Shaping a Minibinder for a DUF952 Domain Protein

A glutamate ends the chain of the DUF952 domain-containing protein from Ophiocordyceps australis, placing negative charge beside the hydrophobic side chains and loop backbone of the site studied here. The binder is a 63-residue, mostly helical miniprotein. All structures and outcomes below are computed, and none has been checked by experiment.

Target sequence: MAQINNVKFAFKIVSDPPPEPLPEIYPKSELDQSDGFVHLSTAIQVPLTADRFFAAHQTLWVLKLDFEKMADLVKWENDFPHLYSDFGAQHIVAVHKVERAHDHSWDETMHSAPWLE

Starting binder: QESVEELKRKLRKILRHFPRGQRRAYEGRPAFRGDDEASRRELERLLRRASSQYRDAPEILRQ

This is the structural model for those sequences.
Amino acid sequence: MAQINNVKFAFKIVSDPPPEPLPEIYPKSELDQSDGFVHLSTAIQVPLTADRFFAAHQTLWVLKLDFEKMADLVKWENDFPHLYSDFGAQHIVAVHKVERAHDHSWDETMHSAPWLE
Amino acid sequence: QESVEELKRKLRKILRHFPRGQRRAYEGRPAFRGDDEASRRELERLLRRASSQYRDAPEILRQ
Repeated sequence: MAQINNVKFAFKIVSDPPPEPLPEIYPKSELDQSDGFVHLSTAIQVPLTADRFFAAHQTLWVLKLDFEKMADLVKWENDFPHLYSDFGAQHIVAVHKVERAHDHSWDETMHSAPWLE
Repeated sequence: QESVEELKRKLRKILRHFPRGQRRAYEGRPAFRGDDEASRRELERLLRRASSQYRDAPEILRQ
């Protein structure tokens, strides 16, 4: 499948507070390290990914990444962007802390978030 | 104020440049089955989201 090369942003969901200051090389999760790539999401995928993989968490951080700085190192596998490289402070354009109520899904909490626009 | 049908049309123009799974994720939202004001507002948000995700969206919409 041909990939869209003009995508502007991708998103990384993390369950631990980002290091301050943001590091030049962001620490990979155990899953990312095991798989050999960084799992990213597109804007429409963020709430879906959060509900699928972070249902046990009530606080997440969503890192908005400048996709244009990494696009040549991204493979689109199963319709998800997978980054085969490190990323870090130079790629991170925003960090969004998100908290949900116990009885709300991540989709209910964030689908209308303006930072996903 | 754009109608539900105009918003869906614009979204579909952008989305055909997206991978199939991405297009399905947008089109699976409840707003694509609705015709009320809540649906219209969600479609506006989805259009902005798709447009910010894809650099060529302004040019595609001008066509």

Every mutation is in the binder. Each mutant is built on, and compared with, the best design so far, called the baseline.

1. The first mutation is His17 to Met, in helix 1, where the histidine has no steady contact with the target. It is predicted to diminish binding greatly, and the starting design remains the baseline. The mutant finds no reliable binding position, a result the contacts do not explain.

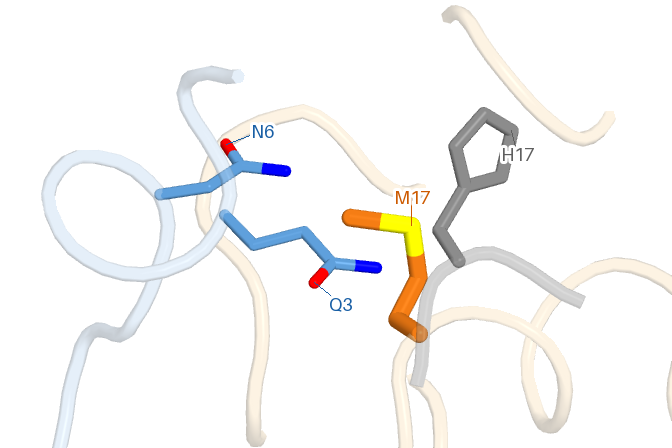
His17 to Met near target Gln3 and Asn6, with the old side chain gray, the new one orange and target residues blue. Throughout, dashed lines are the polar contacts of just the one model drawn; only those that persist from model to model count as bonds in the text.

2. Two mutations come together: Phe18 to Leu, in a loop without steady target contact, and Arg49 to Gln, in helix 3. The arginine packs against target Ala43, Ile44 and Leu116 and hydrogen-bonds to the backbone of His111 and Leu116. The pair is predicted to boost binding greatly and becomes the baseline. Leu18 also lacks a steady contact, while Gln49 keeps the Ala43 packing and Leu116 bond and adds packing on target Glu117. A shorter, neutral side chain may suit this partly hydrophobic spot, but either mutation could be responsible.

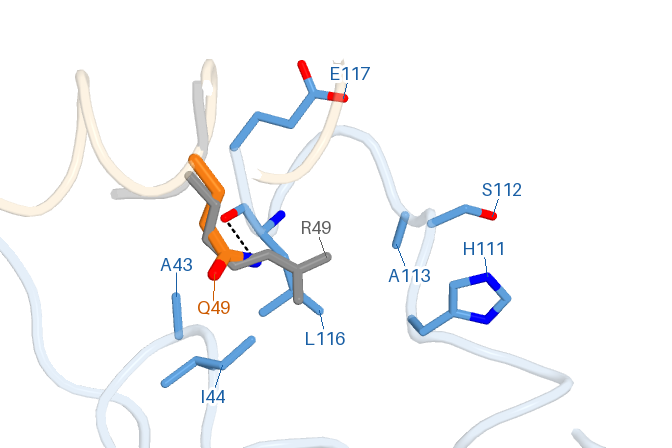
Arg49 to Gln among target Ala43, Ile44, His111, Leu116 and Glu117.

3. Next are Gln49 to Lys and Asp56 to Gln. The aspartate, in helix 4, hydrogen-bonds to target Asn6. Predicted binding is greatly diminished. Lys49 keeps the glutamine's contacts and adds target Ile44, but Gln56 trades the Asn6 bond for packing on target Ile4, and binder Ser52 loses its bond to the target's Glu117 backbone. These losses may outweigh the gains.

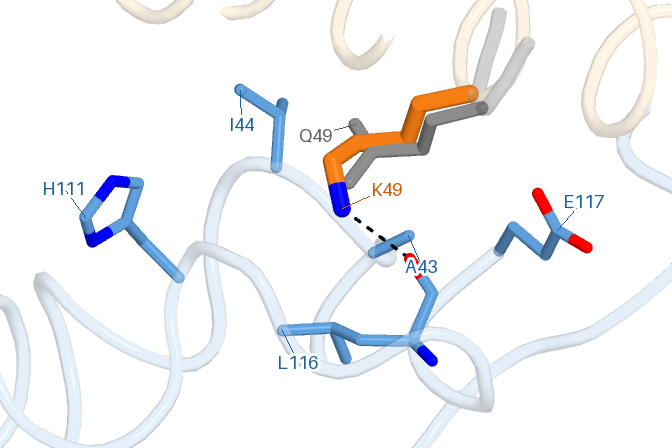
Gln49 to Lys beside target Ala43, Ile44, Leu116 and Glu117.

4. Leu18 to Met alters only the loop residue that lacks a steady target contact. The model predicts greatly diminished binding. Methionine makes no steady contact either, so any explanation may lie in how this side chain supports the binder's own shape.

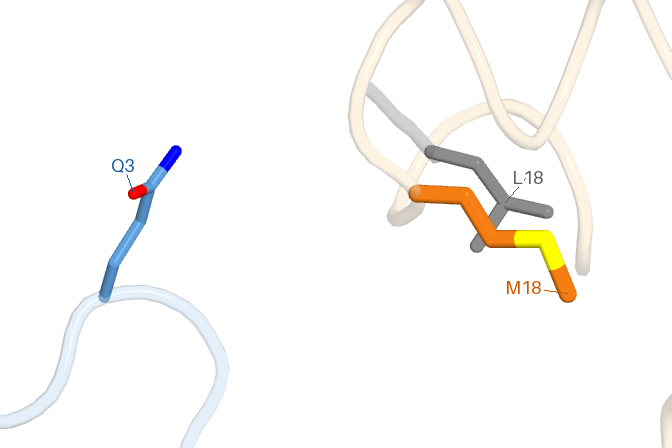
Leu18 to Met near target Gln3.

5. This mutant combines Ala25 to Leu, Leu46 to Glu and Tyr54 to Lys. Ala25, in helix 2, rests on target Ile44, which Leu46 grazes from helix 3; the loop residue Tyr54 packs against target Val7. Together they are predicted to diminish binding sharply, leaving no dependable docking arrangement. Added bulk at 25 and two new charges near hydrophobic groups are all plausible causes.

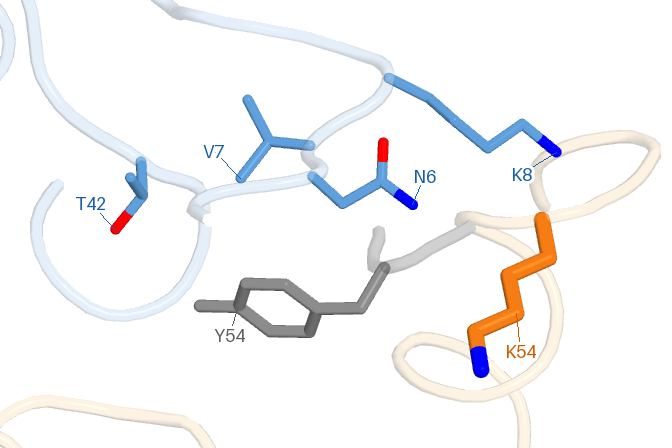
Tyr54 to Lys, overlaid on the baseline pose, with target Asn6, Val7, Lys8 and Thr42.

6. Arg45 to Thr changes a helix 3 residue lying against target Ser112, and Asp56 to Leu changes the hydrogen-bond partner of target Asn6. Binding is predicted to diminish greatly. The complex cannot be modelled with confidence, perhaps because threonine lacks arginine's reach and charge, or because leucine's side chain cannot hydrogen-bond.

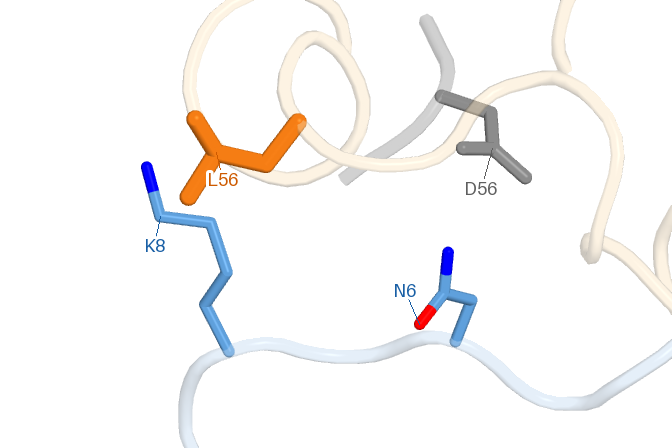
Asp56 to Leu, overlaid on the baseline pose, with target Asn6 and Lys8.

7. The mutations are Pro19 to Ser, Gln22 to Leu and Tyr54 to Trp. Pro19 brushes target Gln3 and Asp79 from a loop; Gln22, in helix 2, hydrogen-bonds to target Thr42 and the Asp79 backbone; Tyr54 lies on target Val7. The combination greatly diminishes predicted binding. Ser19 gains a bond to Asp79 and Trp54 stays on Val7, but Leu22 merely packs against target Gln45. Losing the glutamine's two bonds is a likely contributor.

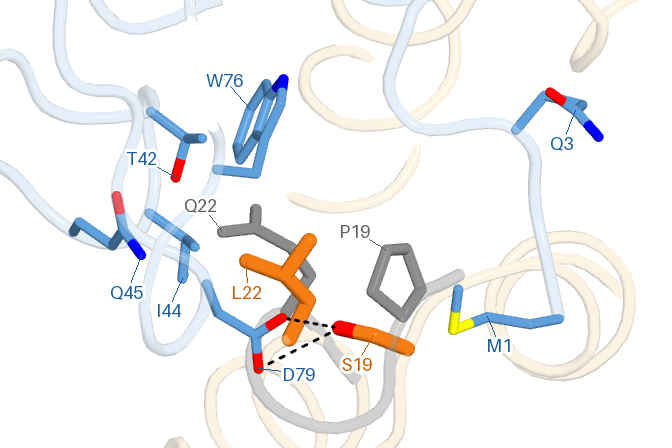
Gln22 to Leu and Pro19 to Ser near target Gln3, Thr42, Gln45 and Asp79.

8. Tyr54 to Leu replaces the ring on target Val7 and nothing else. This is predicted to diminish binding greatly. Leucine packs on target Asn6 instead, and binder residues 49, 52 and 53 lose bonds to the target backbone at Leu116, Glu117 and Phe9, respectively. Although other contacts appear, tyrosine seems to help seat the whole neighboring stretch.

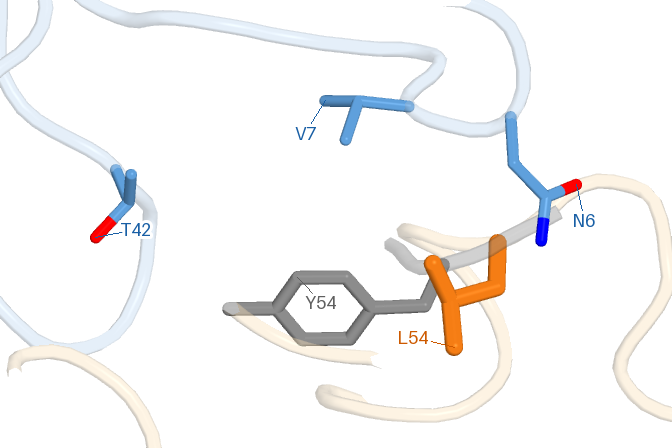
Tyr54 to Leu beside target Asn6, Val7 and Thr42.

9. His17 to Arg is paired with Gly21 to Asp. The histidine now skims target Met1 and Gln3, and the glycine, in helix 2, skims target Asp79. Predicted binding is diminished. Arg17 only brushes Gln3, while Asp21 presses against Asp79, so repulsion between the two carboxylates is a reasonable suspect.

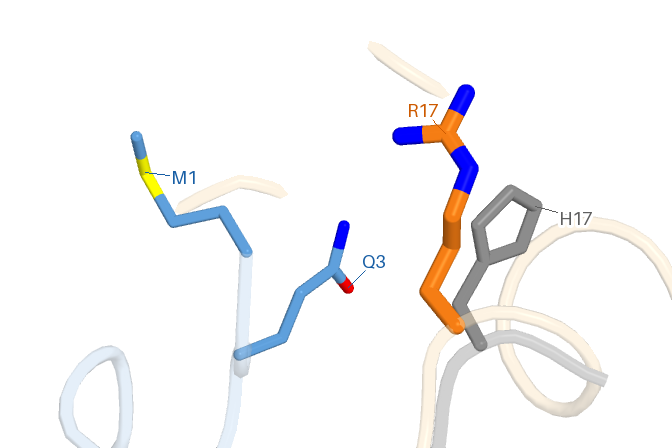
His17 to Arg near target Met1 and Gln3.

10. His17 to Pro, Arg45 to Asn and Gln49 to Asn alter the light touch on the target's N-terminus, the packing on its Ser112, and the contacts with its Ala43, Leu116 and Glu117. The prediction is greatly diminished binding. The binder shifts: Pro17 has no steady contact, Asn45 still meets Ser112, and Asn49 loses the Leu116 bond. Asparagine may be too short at 49, and proline may also disturb helix 1.

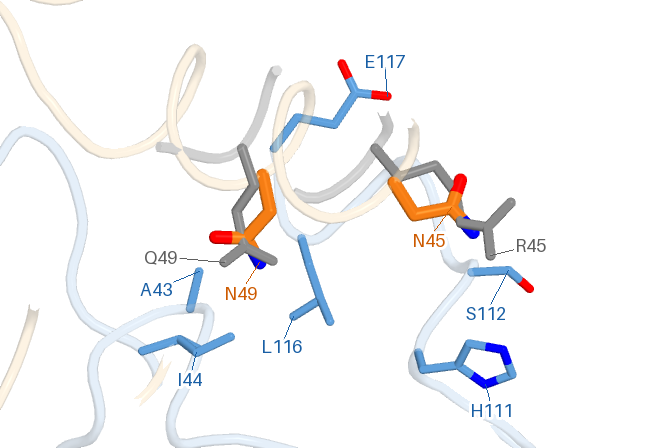
Gln49 to Asn and Arg45 to Asn facing target Ala43, Ser112, Leu116 and Glu117.

11. This mutant carries Arg29 to Gly, Arg45 to Gln and Gln49 to Glu. The loop residue Arg29 packs against target Ile44 and His111 and forms a salt bridge with Asp107; the other two meet the target's Ser112 and Glu117, respectively. The set is predicted to diminish binding steeply, and no credible complex emerges. Removing two positive charges and adding a negative one probably suits this acidic region poorly.

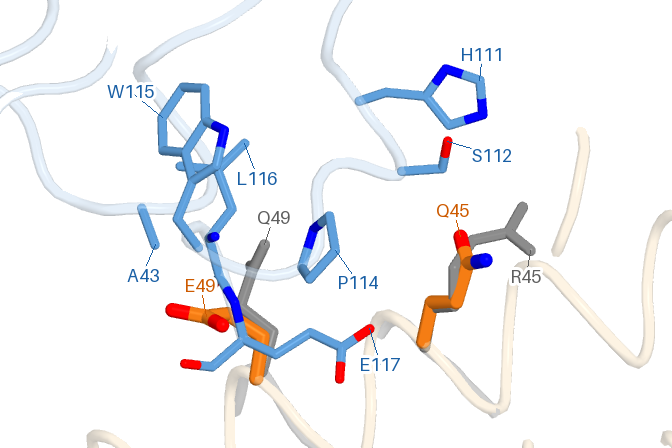
Gln49 to Glu and Arg45 to Gln, overlaid on the baseline pose, with target Ala43, Ser112, Leu116 and Glu117.

12. Tyr26 to Arg replaces a helix 2 ring that packs against target Ile44. On its own, it greatly diminishes predicted binding, and the binder's placement becomes uncertain. The surrounding target surface is largely hydrophobic and probably accommodates an aromatic ring better than a charged group.

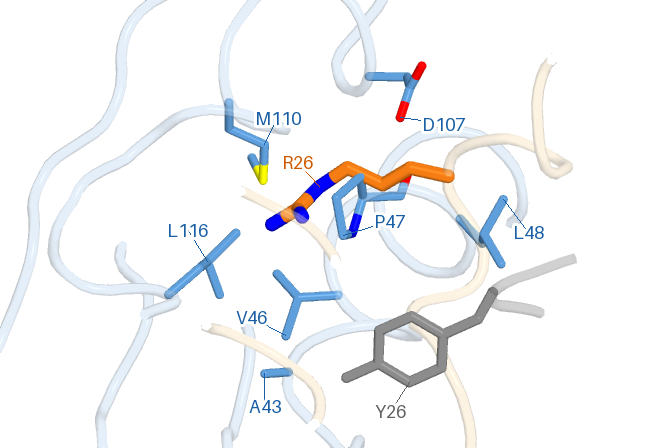
Tyr26 to Arg, overlaid on the baseline pose, with target Ala43, Pro47, Leu48, Met110 and Leu116.

13. Gln53 to Glu keeps the shape of a helix 3 residue that packs on target Val7 and hydrogen-bonds to the backbone of Lys8, Phe9 and Ala43. Binding is predicted to diminish. Glu53 keeps the Lys8 and Ala43 bonds but loses Phe9 and Val7, and binder Gln49 loses its bond to target Leu116. An amide can both donate and accept hydrogen bonds, whereas a carboxylate only accepts, which may explain the difference.

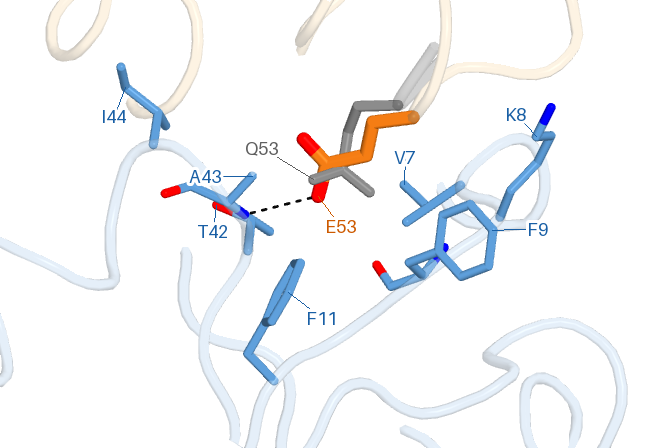
Gln53 to Glu among target Val7, Lys8, Phe9 and Ala43.

14. Ser52 to Arg lengthens a helix 3 residue that hydrogen-bonds to the backbone of target Glu117. It is predicted to boost binding, and this mutant becomes the baseline. Arg52 packs along Glu117, and binder Gln53 gains packing on target Thr42. A long, positive side chain plausibly complements the acidic chain end, although no salt bridge is seen.

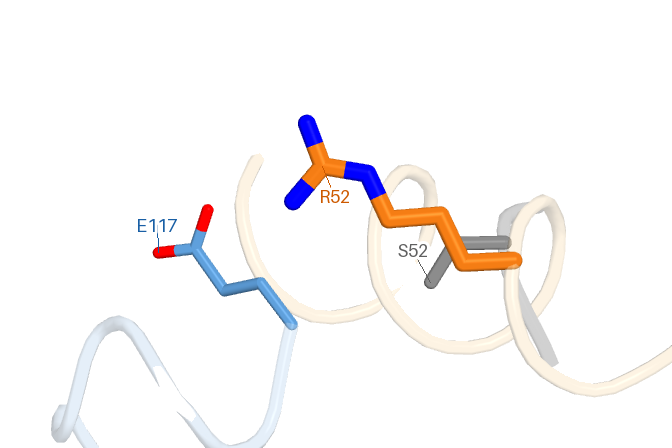
Ser52 to Arg beside target Glu117.

15. Ala25 to Val, Glu42 to Trp and Arg48 to Ala are made together. Ala25 rests on target Ile44; in helix 3, Glu42 grazes target His111 and Arg48 forms a salt bridge with target Glu117. The model predicts much diminished binding and cannot place the binder confidently. Crowding at 25 or 42, or removal of the salt bridge, could each be responsible.

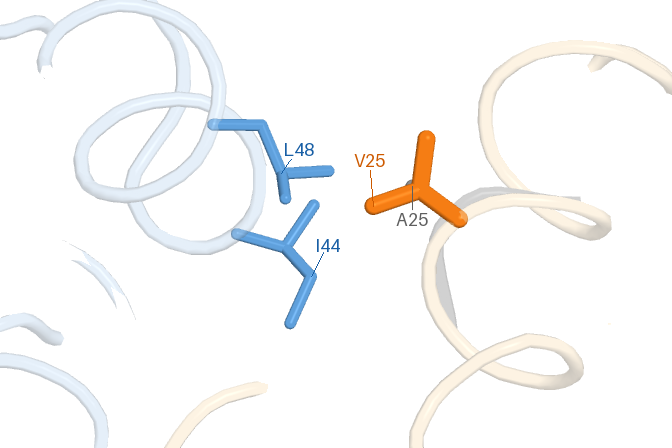
Ala25 to Val near target Ile44 and Leu48.

16. Arg45 to Glu reverses the charge of a residue that now packs against target His111, Ser112 and Glu117 and bonds to the His111 backbone. Predicted binding diminishes greatly. Glu45 only brushes Ser112. Repulsion from Glu117 may contribute, but mutants with neutral residues here also fare poorly, albeit alongside other mutations, so arginine's reach and positive charge may both matter.

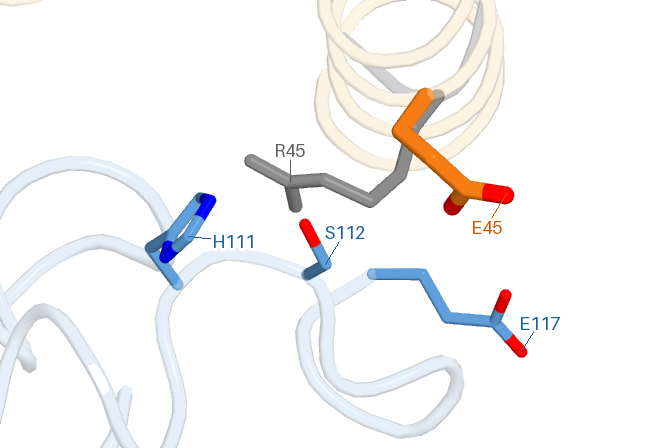
Arg45 to Glu facing target His111, Ser112 and Glu117.

17. Arg29 to Asn alters the residue touching target Ile44, His111 and Asp107, while Glu42 to Asp shortens one that grazes His111. The pair is predicted to diminish binding. Asp42 gains a hydrogen bond to His111, but Asn29 has no steady target contact. The new bond apparently cannot repay the lost packing and salt bridge.

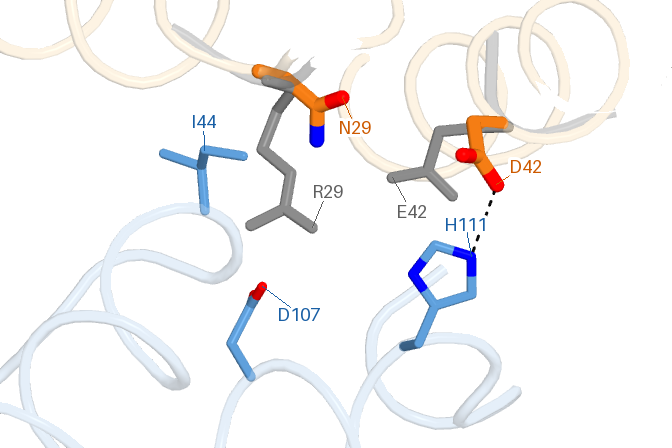
Arg29 to Asn and Glu42 to Asp near target Ile44, Asp107 and His111.

18. Leu46 to Arg and Gln49 to Met replace the leucine at the edge of target Ile44 and the glutamine bonded to the target's Leu116 backbone. Greatly diminished binding is predicted, with no trustworthy binding position. Methionine cannot reproduce the amide's hydrogen bonding, and a charge at 46 may upset hydrophobic packing.

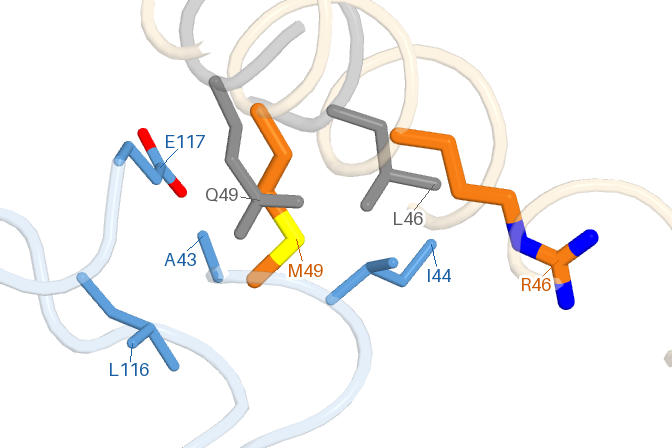
Gln49 to Met and Leu46 to Arg near target Ala43, Ile44, Leu116 and Glu117.

19. Arg20 to Glu, in helix 2, joins Ser39 to Ala and Ser51 to Leu, in helix 3. None of the old residues touches the target steadily. The three are predicted to boost binding and are carried forward. Glu20 grazes target Asp79, Leu51 grazes target Lys8, and Ala39 has no steady contact. Such light touches explain little; alanine and leucine favor helices more than serine does, so the benefit may be internal.

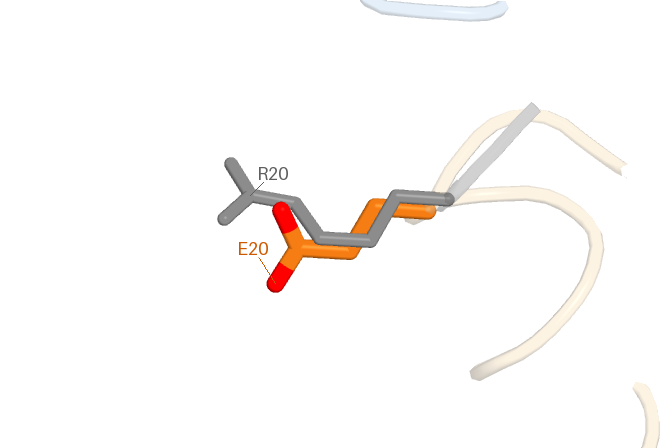
Arg20 to Glu, with no target residue close enough to be drawn.

This last mutant is the best design overall. It carries Phe18 to Leu, Arg20 to Glu, Ser39 to Ala, Arg49 to Gln, Ser51 to Leu and Ser52 to Arg. Its interface is modelled with confidence, and its predicted binding is far stronger than that of the starting design.

Final binder: QESVEELKRKLRKILRHLPEGQRRAYEGRPAFRGDDEAARRELERLLRQALRQYRDAPEILRQ

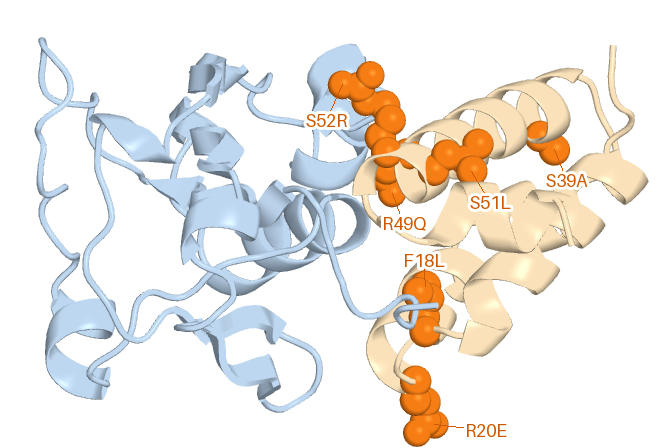
The final complex, with the target pale blue, the binder pale orange and side chains that differ from the start as orange spheres.

The predictions favor a binder that meets the target's acidic residues with long, positive side chains: Arg45, Arg48 and Arg52 around target Glu117, and Arg29 at target Asp107. They favor neutral amides where target backbone is available, with Gln53 bonding to Phe9 and Ala43, Gln49 to Leu116, and Gln22 to Asp79. Hydrophobic target residues are best covered by Tyr26 and a small Ala25 on Ile44, and by Tyr54 on Val7 and Ile4. Binder Arg55 completes the interface by pairing with the target's Asn6 backbone and forming a salt bridge with its Glu68.

The evidence is most direct at binder positions 26, 45, 52, 53 and 54, which are each mutated alone. The predictions argue against acids at 45 or 53, arginine at 26 and leucine at 54, and less directly against an acid at 21, bulk at 25 or a charge at 46. They also favor keeping His17 and Leu18, where methionine is costly even though these residues touch the target little until the final design packs them against its Ile4.